# Minibinder mutants against a hemerythrin-like domain-containing protein

The target was a hemerythrin-like domain-containing protein from Actinomycetes.

Target sequence: MGMEAPNHGTTMETPTEPGGRLAAFGNQLIEVHLWLREELARLREDVDAFLDGHDGRPRELRAHCLAFCSALTRHHTGEDAGAFPVLAERYPELRPVIEELVHDHQTVTGILRSLEDLLDGLEAGPGPAEARRVRAELDGLTALLESHFVYEEKKIVDALNALSTPTRDDSGADLPLPAWFESVVVGPDRAG

Starting binder: MEEFLLPEFKELQSEREEAEEVLKTGDLSDEERRRIEKYKRFVELEMDQPQVILAIAAEEEER

The predicted pose of the binder on its target:
Amino acid sequence: MGMEAPNHGTTMETPTEPGGRLAAFGNQLIEVHLWLREELARLREDVDAFLDGHDGRPRELRAHCLAFCSALTRHHTGEDAGAFPVLAERYPELRPVIEELVHDHQTVTGILRSLEDLLDGLEAGPGPAEARRVRAELDGLTALLESHFVYEEKKIVDALNALSTPTRDDSGADLPLPAWFESVVVGPDRAG
Amino acid sequence: MEEFLLPEFKELQSEREEAEEVLKTGDLSDEERRRIEKYKRFVELEMDQPQVILAIAAEEEER
């Protein structure tokens, strides 16, 4: 009876789902980025309502901000420590792209720290200068994340999807490089 | 690598369990339920990244 613990033992089962691409991690990255975009939009709505005087609950706003910042940081930390090193090892030509992505993560971290500091000092009825600083940080974060997500998806989604695909046939011969490989690593314009 | 990813995976497991409990027992509006379901999906997607890394590491060791 192969029903006991074969799913999580020492042997990995191949997915049996239709299409055979259930573990397509590049497509999962796109879904994570969609959720983060949606959550940032919701945070911005709550911040605007608070700053416009329609919602005077600063503790709940700070909690919302901390939840978003934690989720985004967790996502970037998982990439920096896990997925990105694996990609760089398997596709060394992507290392310049990955370095740019890690640099973006460092910039995001600085913006999140500044935003958290601003919201920690926020009381009901903030003055116009404080409201402008909060909005400026959110505007900068939004622009950076959109540029970052678009670039990341363009450059590494196909590579992430290929991680479950063999690079050699049963005889040990190299399989052809995927068609997408040149579009992400080569070109006169230095796509990375 | 494995030591870093295991504590994060356990935190994600705990967050998924908390979301499941709220969905099961909470008095939630339709909007609140949708939000929690989407968060649970995000957590599940983040849990998959560590599993990918572990599977790839096992493949590289065999090779």

All structures were computed, and every binding outcome was a prediction drawn from a modelled interface, not a measurement.

## E15M, R35N and I53F

With E15M, R35N and I53F, the binder's predicted hold tightened, and this mutant became the incumbent. Phe53, on binder helix 3, kept isoleucine's contacts with target Gly82, Ala83 and Val86 and also reached Phe25 and Leu163. Binder Asn35 removed a positive charge near target Arg42, while Met15 gave up a salt bridge to target Arg74. Added hydrophobic contact and reduced repulsion may both have helped.

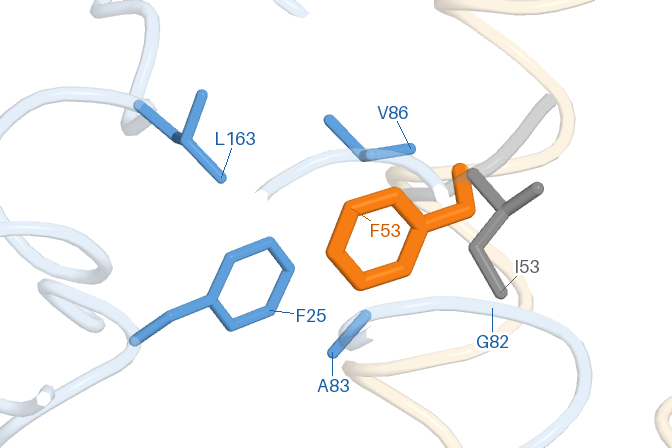
I53F beside target Phe25, Val86 and Leu163, with the old side chain gray, the new one orange and target residues blue. These views use one predicted model apiece and draw its polar contacts as dashes; the discussion ignores those that don't recur across predictions.

## R41H and L45K

The R41H/L45K mutant was predicted to be far less able to bind, and could not be placed reliably. On binder helix 2, Arg41 had formed a salt bridge with target Glu31, and Leu45 had rested against Glu31 and Val32. Losing the bridge or charging a nonpolar contact could each have been responsible.

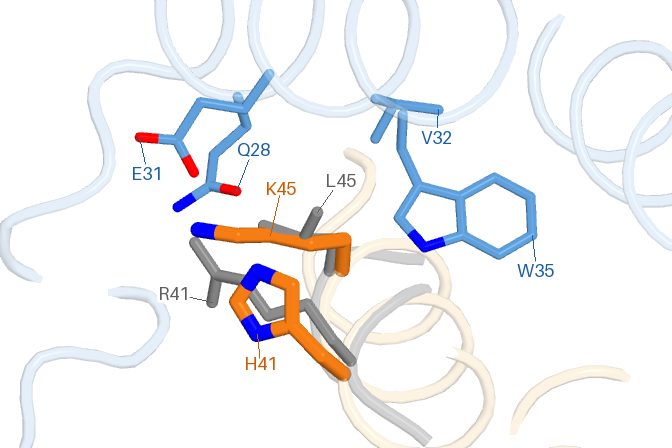
R41H and L45K laid onto the earlier pose, near target Glu31, Val32 and Trp35.

## F4Y and K38S

In the F4Y/K38S mutant, modelled recognition improved, making it the incumbent. Binder Tyr4 kept phenylalanine's contacts with target Thr77 and Ala81. Binder Lys38 had paired with target Glu39 but sat near the like-charged Arg42. Serine hydrogen-bonded to target Trp35 and Glu39 without that repulsion, a plausible benefit, although the binder also moved.

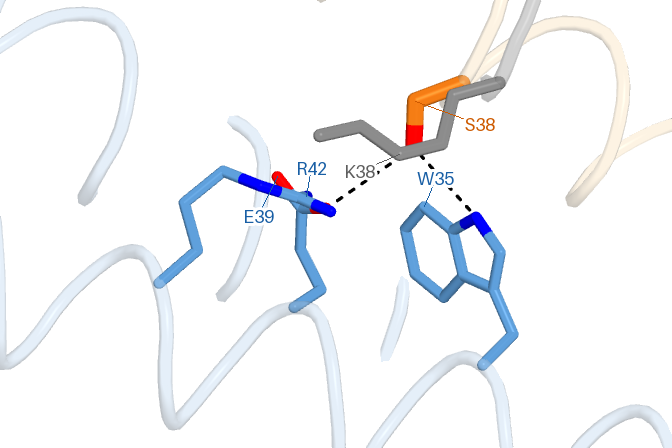
K38S with target Trp35, Glu39 and Arg42.

## E8R and Q51S

E8R and Q51S lowered predicted binding. Reversing the charge at binder position 8, on helix 1, removed its salt bridge to target Arg74. Binder Ser51 lost glutamine's contacts with target Gly78 and Gly82.

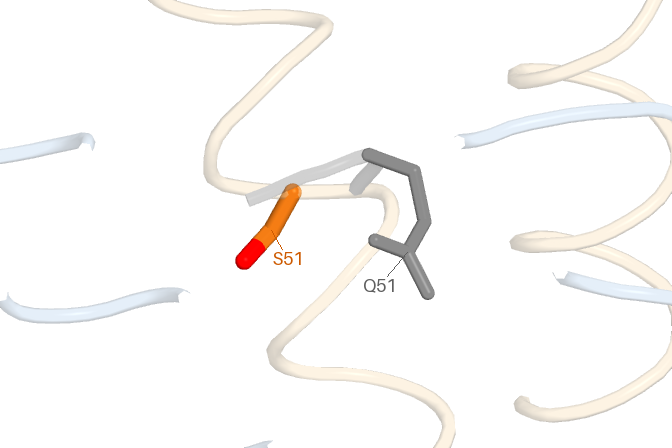
Q51S, with the old binder laid onto the new pose and no target residue close enough to draw.

## E8I and L54Y

With E8I and L54Y, the modelled hold loosened. Binder Ile8 lost the salt bridge to target Arg74, while Tyr54 left target Val86 and met Phe25, Pro178, Trp180 and Phe181. The new aromatic contacts apparently did not compensate, and binder Tyr4 also lost its contacts.

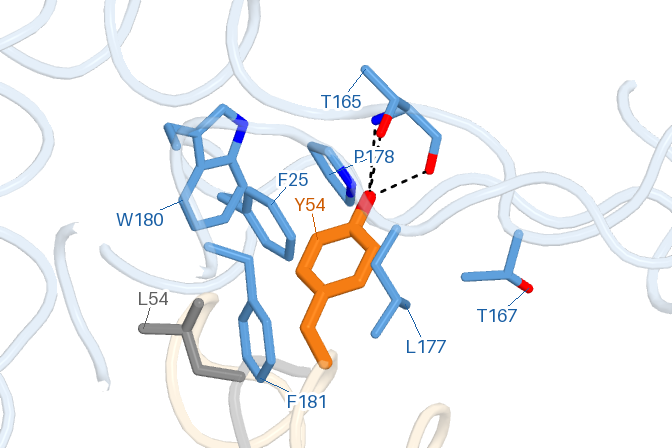
L54Y near target Phe25, Pro178, Trp180 and Phe181, with the old binder laid onto the new pose.

## F42M and L45K

The F42M/L45K mutant was expected to bind far less well, and had no dependable placement. Binder Phe42 had nestled among target Val32, Trp35, Ala71 and His75, with Leu45 sharing Val32 and Trp35. Removing the ring while adding a charge probably disrupted this hydrophobic cluster.

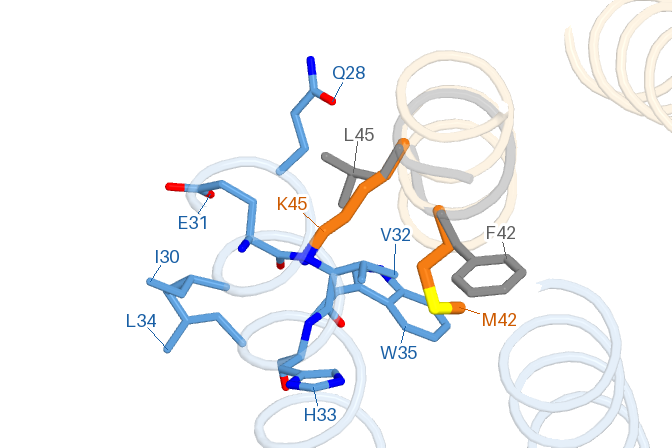
F42M and L45K laid onto the earlier pose, near target Val32 and Trp35.

## E31Y and V52I

In the E31Y/V52I mutant, predicted recognition improved, and it became the incumbent. Binder Glu31 had paired with target Arg57 but lay near the acidic Asp46 and Glu60. Neutral tyrosine lay against both acids and hydrogen-bonded to target Asp46 and His64. Binder position 52 made no lasting contact before or after, so Tyr31 seemed the likelier contributor.

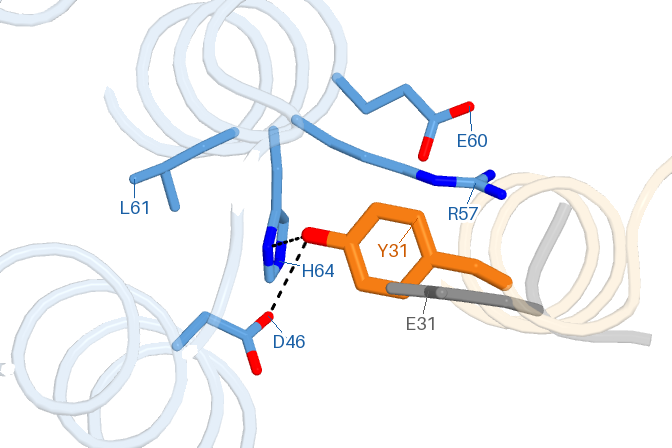
E31Y among target Asp46, Arg57, Glu60 and His64.

## E8W and Y39T

After E8W and Y39T, computed binding dropped. Binder Trp8 touched target Arg74, Thr77 and Gly78 and hydrogen-bonded to Arg74's backbone, but the salt bridge was gone. Binder Tyr39 had covered target Ala67 and Ala71, whereas the smaller threonine only grazed Trp35 and Ala67.

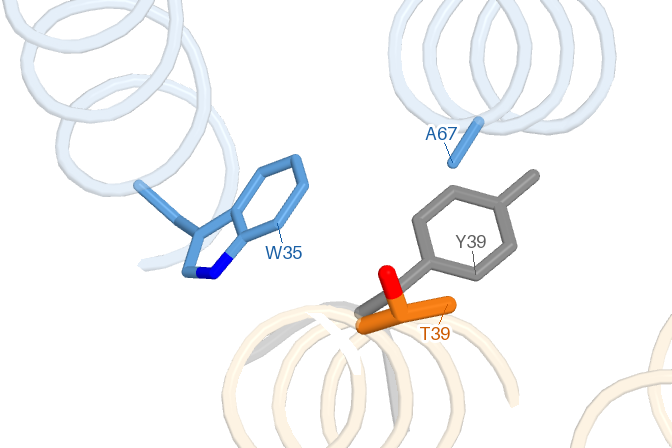
Y39T near target Trp35 and Ala67, with the old binder laid onto the new pose.

## Q49F and E60M

With Q49F and E60M, the predicted hold loosened. Gln49, in the loop before binder helix 3, had hydrogen-bonded to the backbone of target Gln28. Phenylalanine added contact with target Leu29 but could not make that bond. Binder Met60 newly touched target Glu89, apparently to little avail.

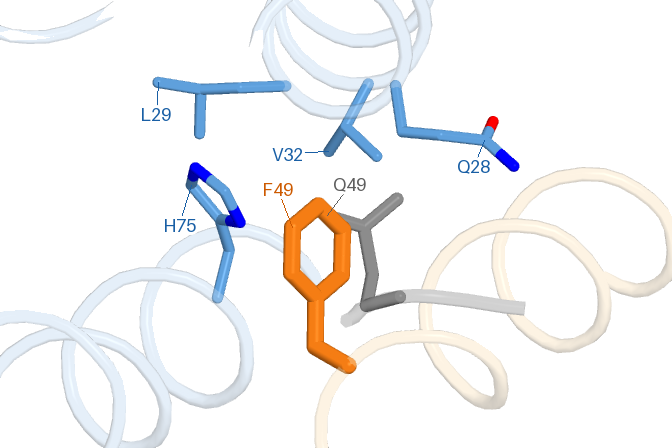
Q49F with target Gln28, Leu29 and Val32.

## K24E and Q49F

The K24E/Q49F mutant was predicted to be less able to bind. Binder position 24 stayed clear of the target, while Phe49 again lacked the bond to target Gln28. The binder shifted, and its Pro50 left target Phe25. Gln49 may have helped hold this region in place.

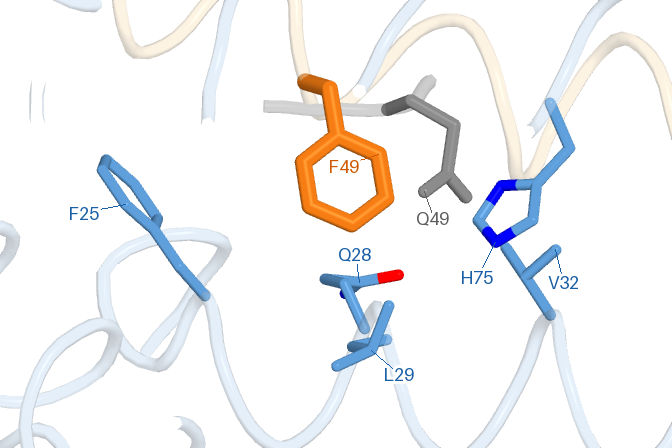
Q49F near target Phe25, Gln28 and Leu29.

## F42Q and F53Y

In the F42Q/F53Y mutant, predicted recognition was far poorer, with no trustworthy bound arrangement. Glutamine replaced the binder's ring beside target Val32 and Trp35, and tyrosine added a hydroxyl where binder Phe53 had met target Leu22 and Phe25. Both brought polarity to largely nonpolar sites.

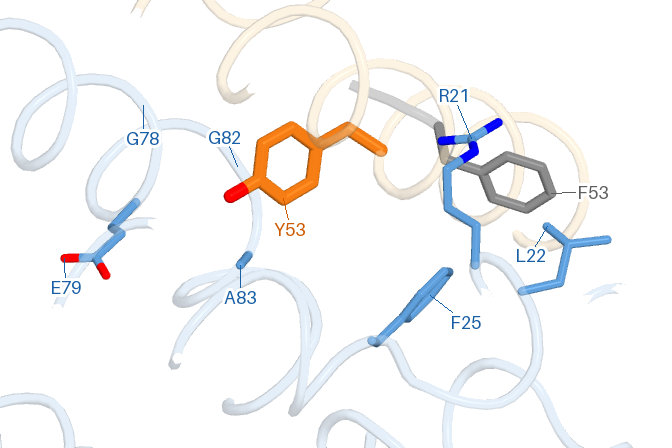
F53Y laid onto the earlier pose, near target Leu22 and Phe25.

## M15Q, F42H and P50Q

M15Q, F42H and P50Q sharply reduced modelled binding. Binder Gln15 still touched target Arg74. His42 kept target Trp35 and Ala71, hydrogen-bonding to the latter's backbone, but lost Val32 and His75. Gln50 gave up proline's contacts with target Phe25 and Leu160. These nonpolar losses probably outweighed the new bond.

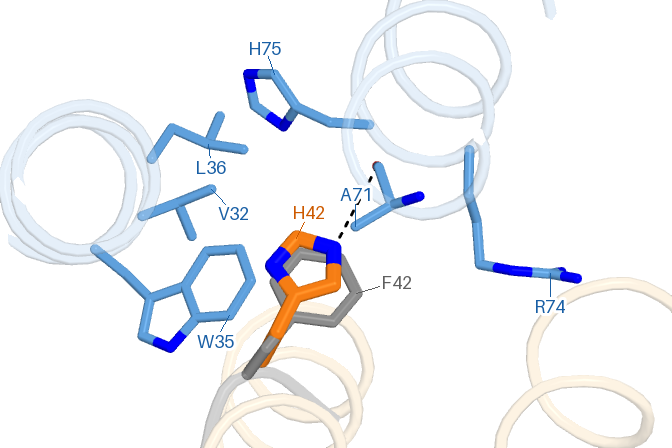
F42H among target Val32, Trp35, Ala71 and His75.

## Q49F, L54I and E60M

With Q49F, L54I and E60M, the computed hold loosened. Binder Phe49 touched target Phe25 and Gln28, again without the backbone bond. Ile54 lost leucine's contacts with target Phe25 and Val86, perhaps because it branches nearer the backbone. Binder Met60 made no lasting contact.

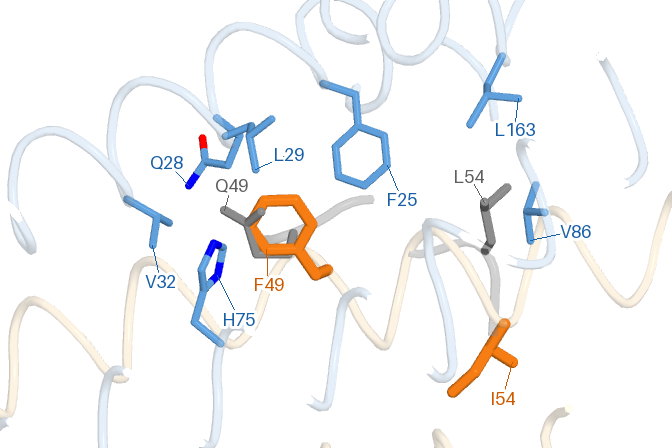
Q49F and L54I near target Phe25, Gln28 and Val86.

## M15Y, E46S and F53Y

The M15Y/E46S/F53Y mutant was expected to be far less able to bind. Binder Tyr15 lost target Arg74, Ser46 lost glutamate's hydrogen bond to target His75, and Tyr53 left target Leu22 and Phe25. Binder Phe42 also shed contacts, so no single cause stood out.

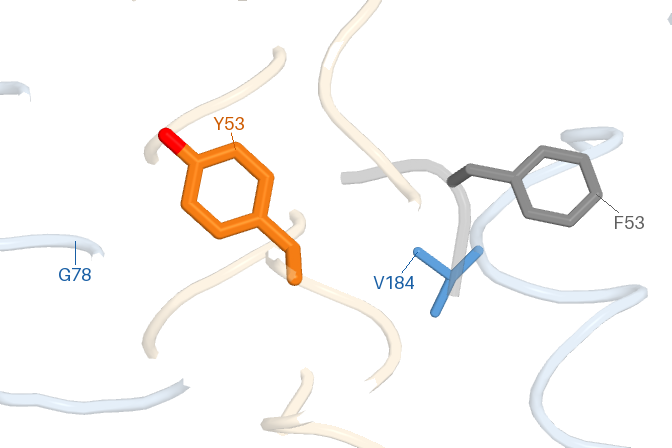
F53Y near target Gly78 and Val184, with the old binder laid onto the new pose.

## R34K and R41M

In the R34K/R41M mutant, modelled recognition was far poorer. Binder Lys34 escaped a like-charge contact with target Arg42, which should have been harmless. Binder Met41 kept touching target Trp35 but lost the salt bridge to Glu31, making it the likelier cause.

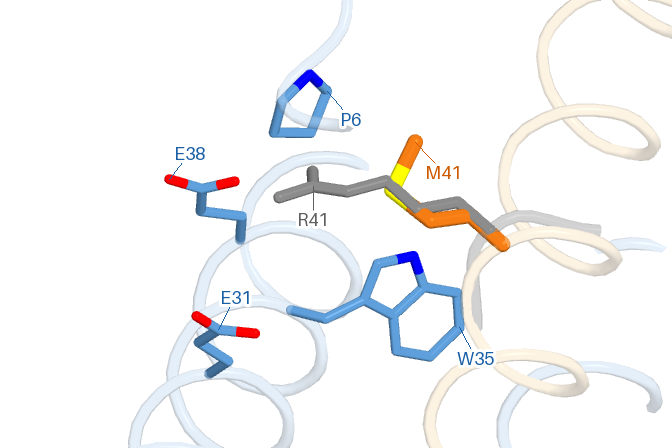
R41M with target Glu31 and Trp35.

## Y31N and N35Y

After Y31N and N35Y, predicted binding fell steeply. Binder Asn31 lost tyrosine's hydrogen bonds to target Asp46 and His64. Binder Tyr35 bonded to Asp46 instead and touched Glu60 and His64, but the binder shifted and its Tyr4 left target Ala81. A tyrosine one turn along the helix was apparently no substitute.

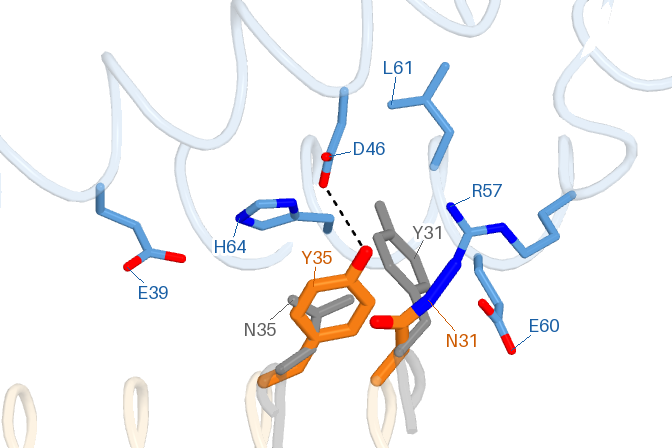
Y31N and N35Y near target Asp46, Glu60 and His64.

## E32V, R34E and Y39N

With E32V, R34E and Y39N, the predicted hold was far looser, and placement was unreliable. The first two removed like charges near target Glu60 and Arg42, respectively, which did not explain the outcome. Losing the binder's Tyr39 ring from target Ala67 and Ala71 was a more plausible reason.

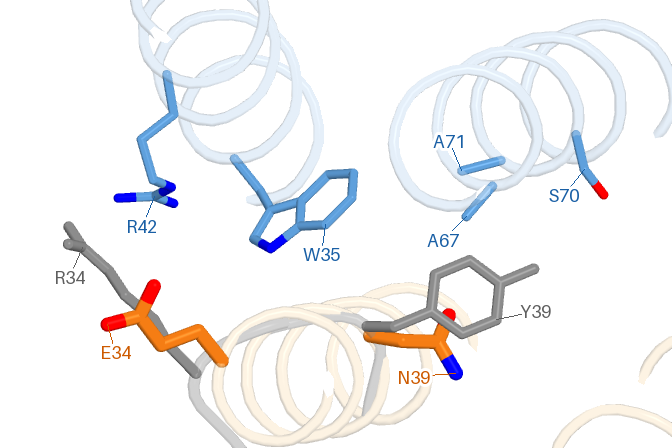
Y39N and R34E laid onto the earlier pose, near target Arg42, Ala67 and Ala71.

## L45R and L54F

The L45R/L54F mutant was predicted to bind far less well and could not be positioned with confidence. Arginine, like lysine earlier, put a charge where binder Leu45 had met target Val32 and Trp35. Phenylalanine also added bulk where binder Leu54 had met target Phe25 and Val86.

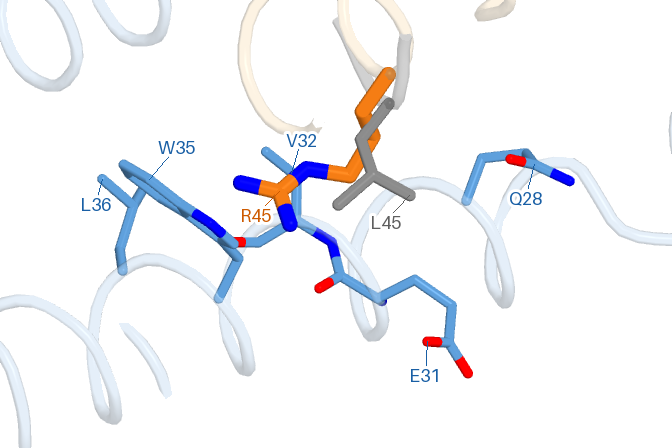
L45R laid onto the earlier pose, near target Glu31, Val32 and Trp35.

## The final design

The last incumbent, carrying F4Y, E15M, E31Y, R35N, K38S, V52I and I53F, was the best overall. It was predicted to bind far better than the starting binder, through a confidently modelled interface.

Final binder: MEEYLLPEFKELQSMREEAEEVLKTGDLSDYERRNIESYKRFVELEMDQPQIFLAIAAEEEER

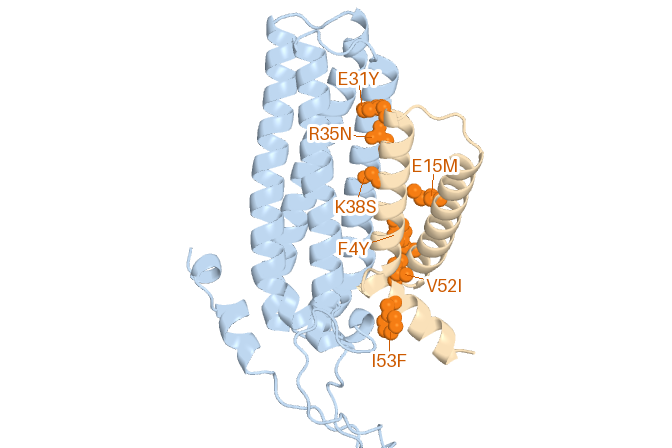
The final complex, with the target pale blue, the binder pale orange and side chains differing from the start as orange spheres.

## What the predictions favored

Because mutations always came in groups, each positional preference was an inference. The predictions favored a hydrophobic center on binder helix 2, with Phe42 and Leu45 against target Val32 and Trp35, and aromatic Tyr39 over target Ala67 and Ala71. A second nonpolar patch placed binder Pro50, Phe53 and Leu54 around target Phe25.

Around these, they favored complementary charges, pairing binder Glu8 with target Arg74 and binder Arg41 with target Glu31. They also favored hydrogen bonds from binder Tyr31 to target Asp46 and His64, Ser38 to target Trp35 and Glu39, Glu46 to target His75, and Gln49 to the target's Gln28 backbone. Neutral side chains appeared to suit binder positions 35 and 38, near target Arg42.

The changes to avoid in the binder were a positive charge at 45, loss of phenylalanine at 42, a smaller residue at 31 or 39, tyrosine at 53, phenylalanine at 49, and removal of the salt bridges at 8 and 41.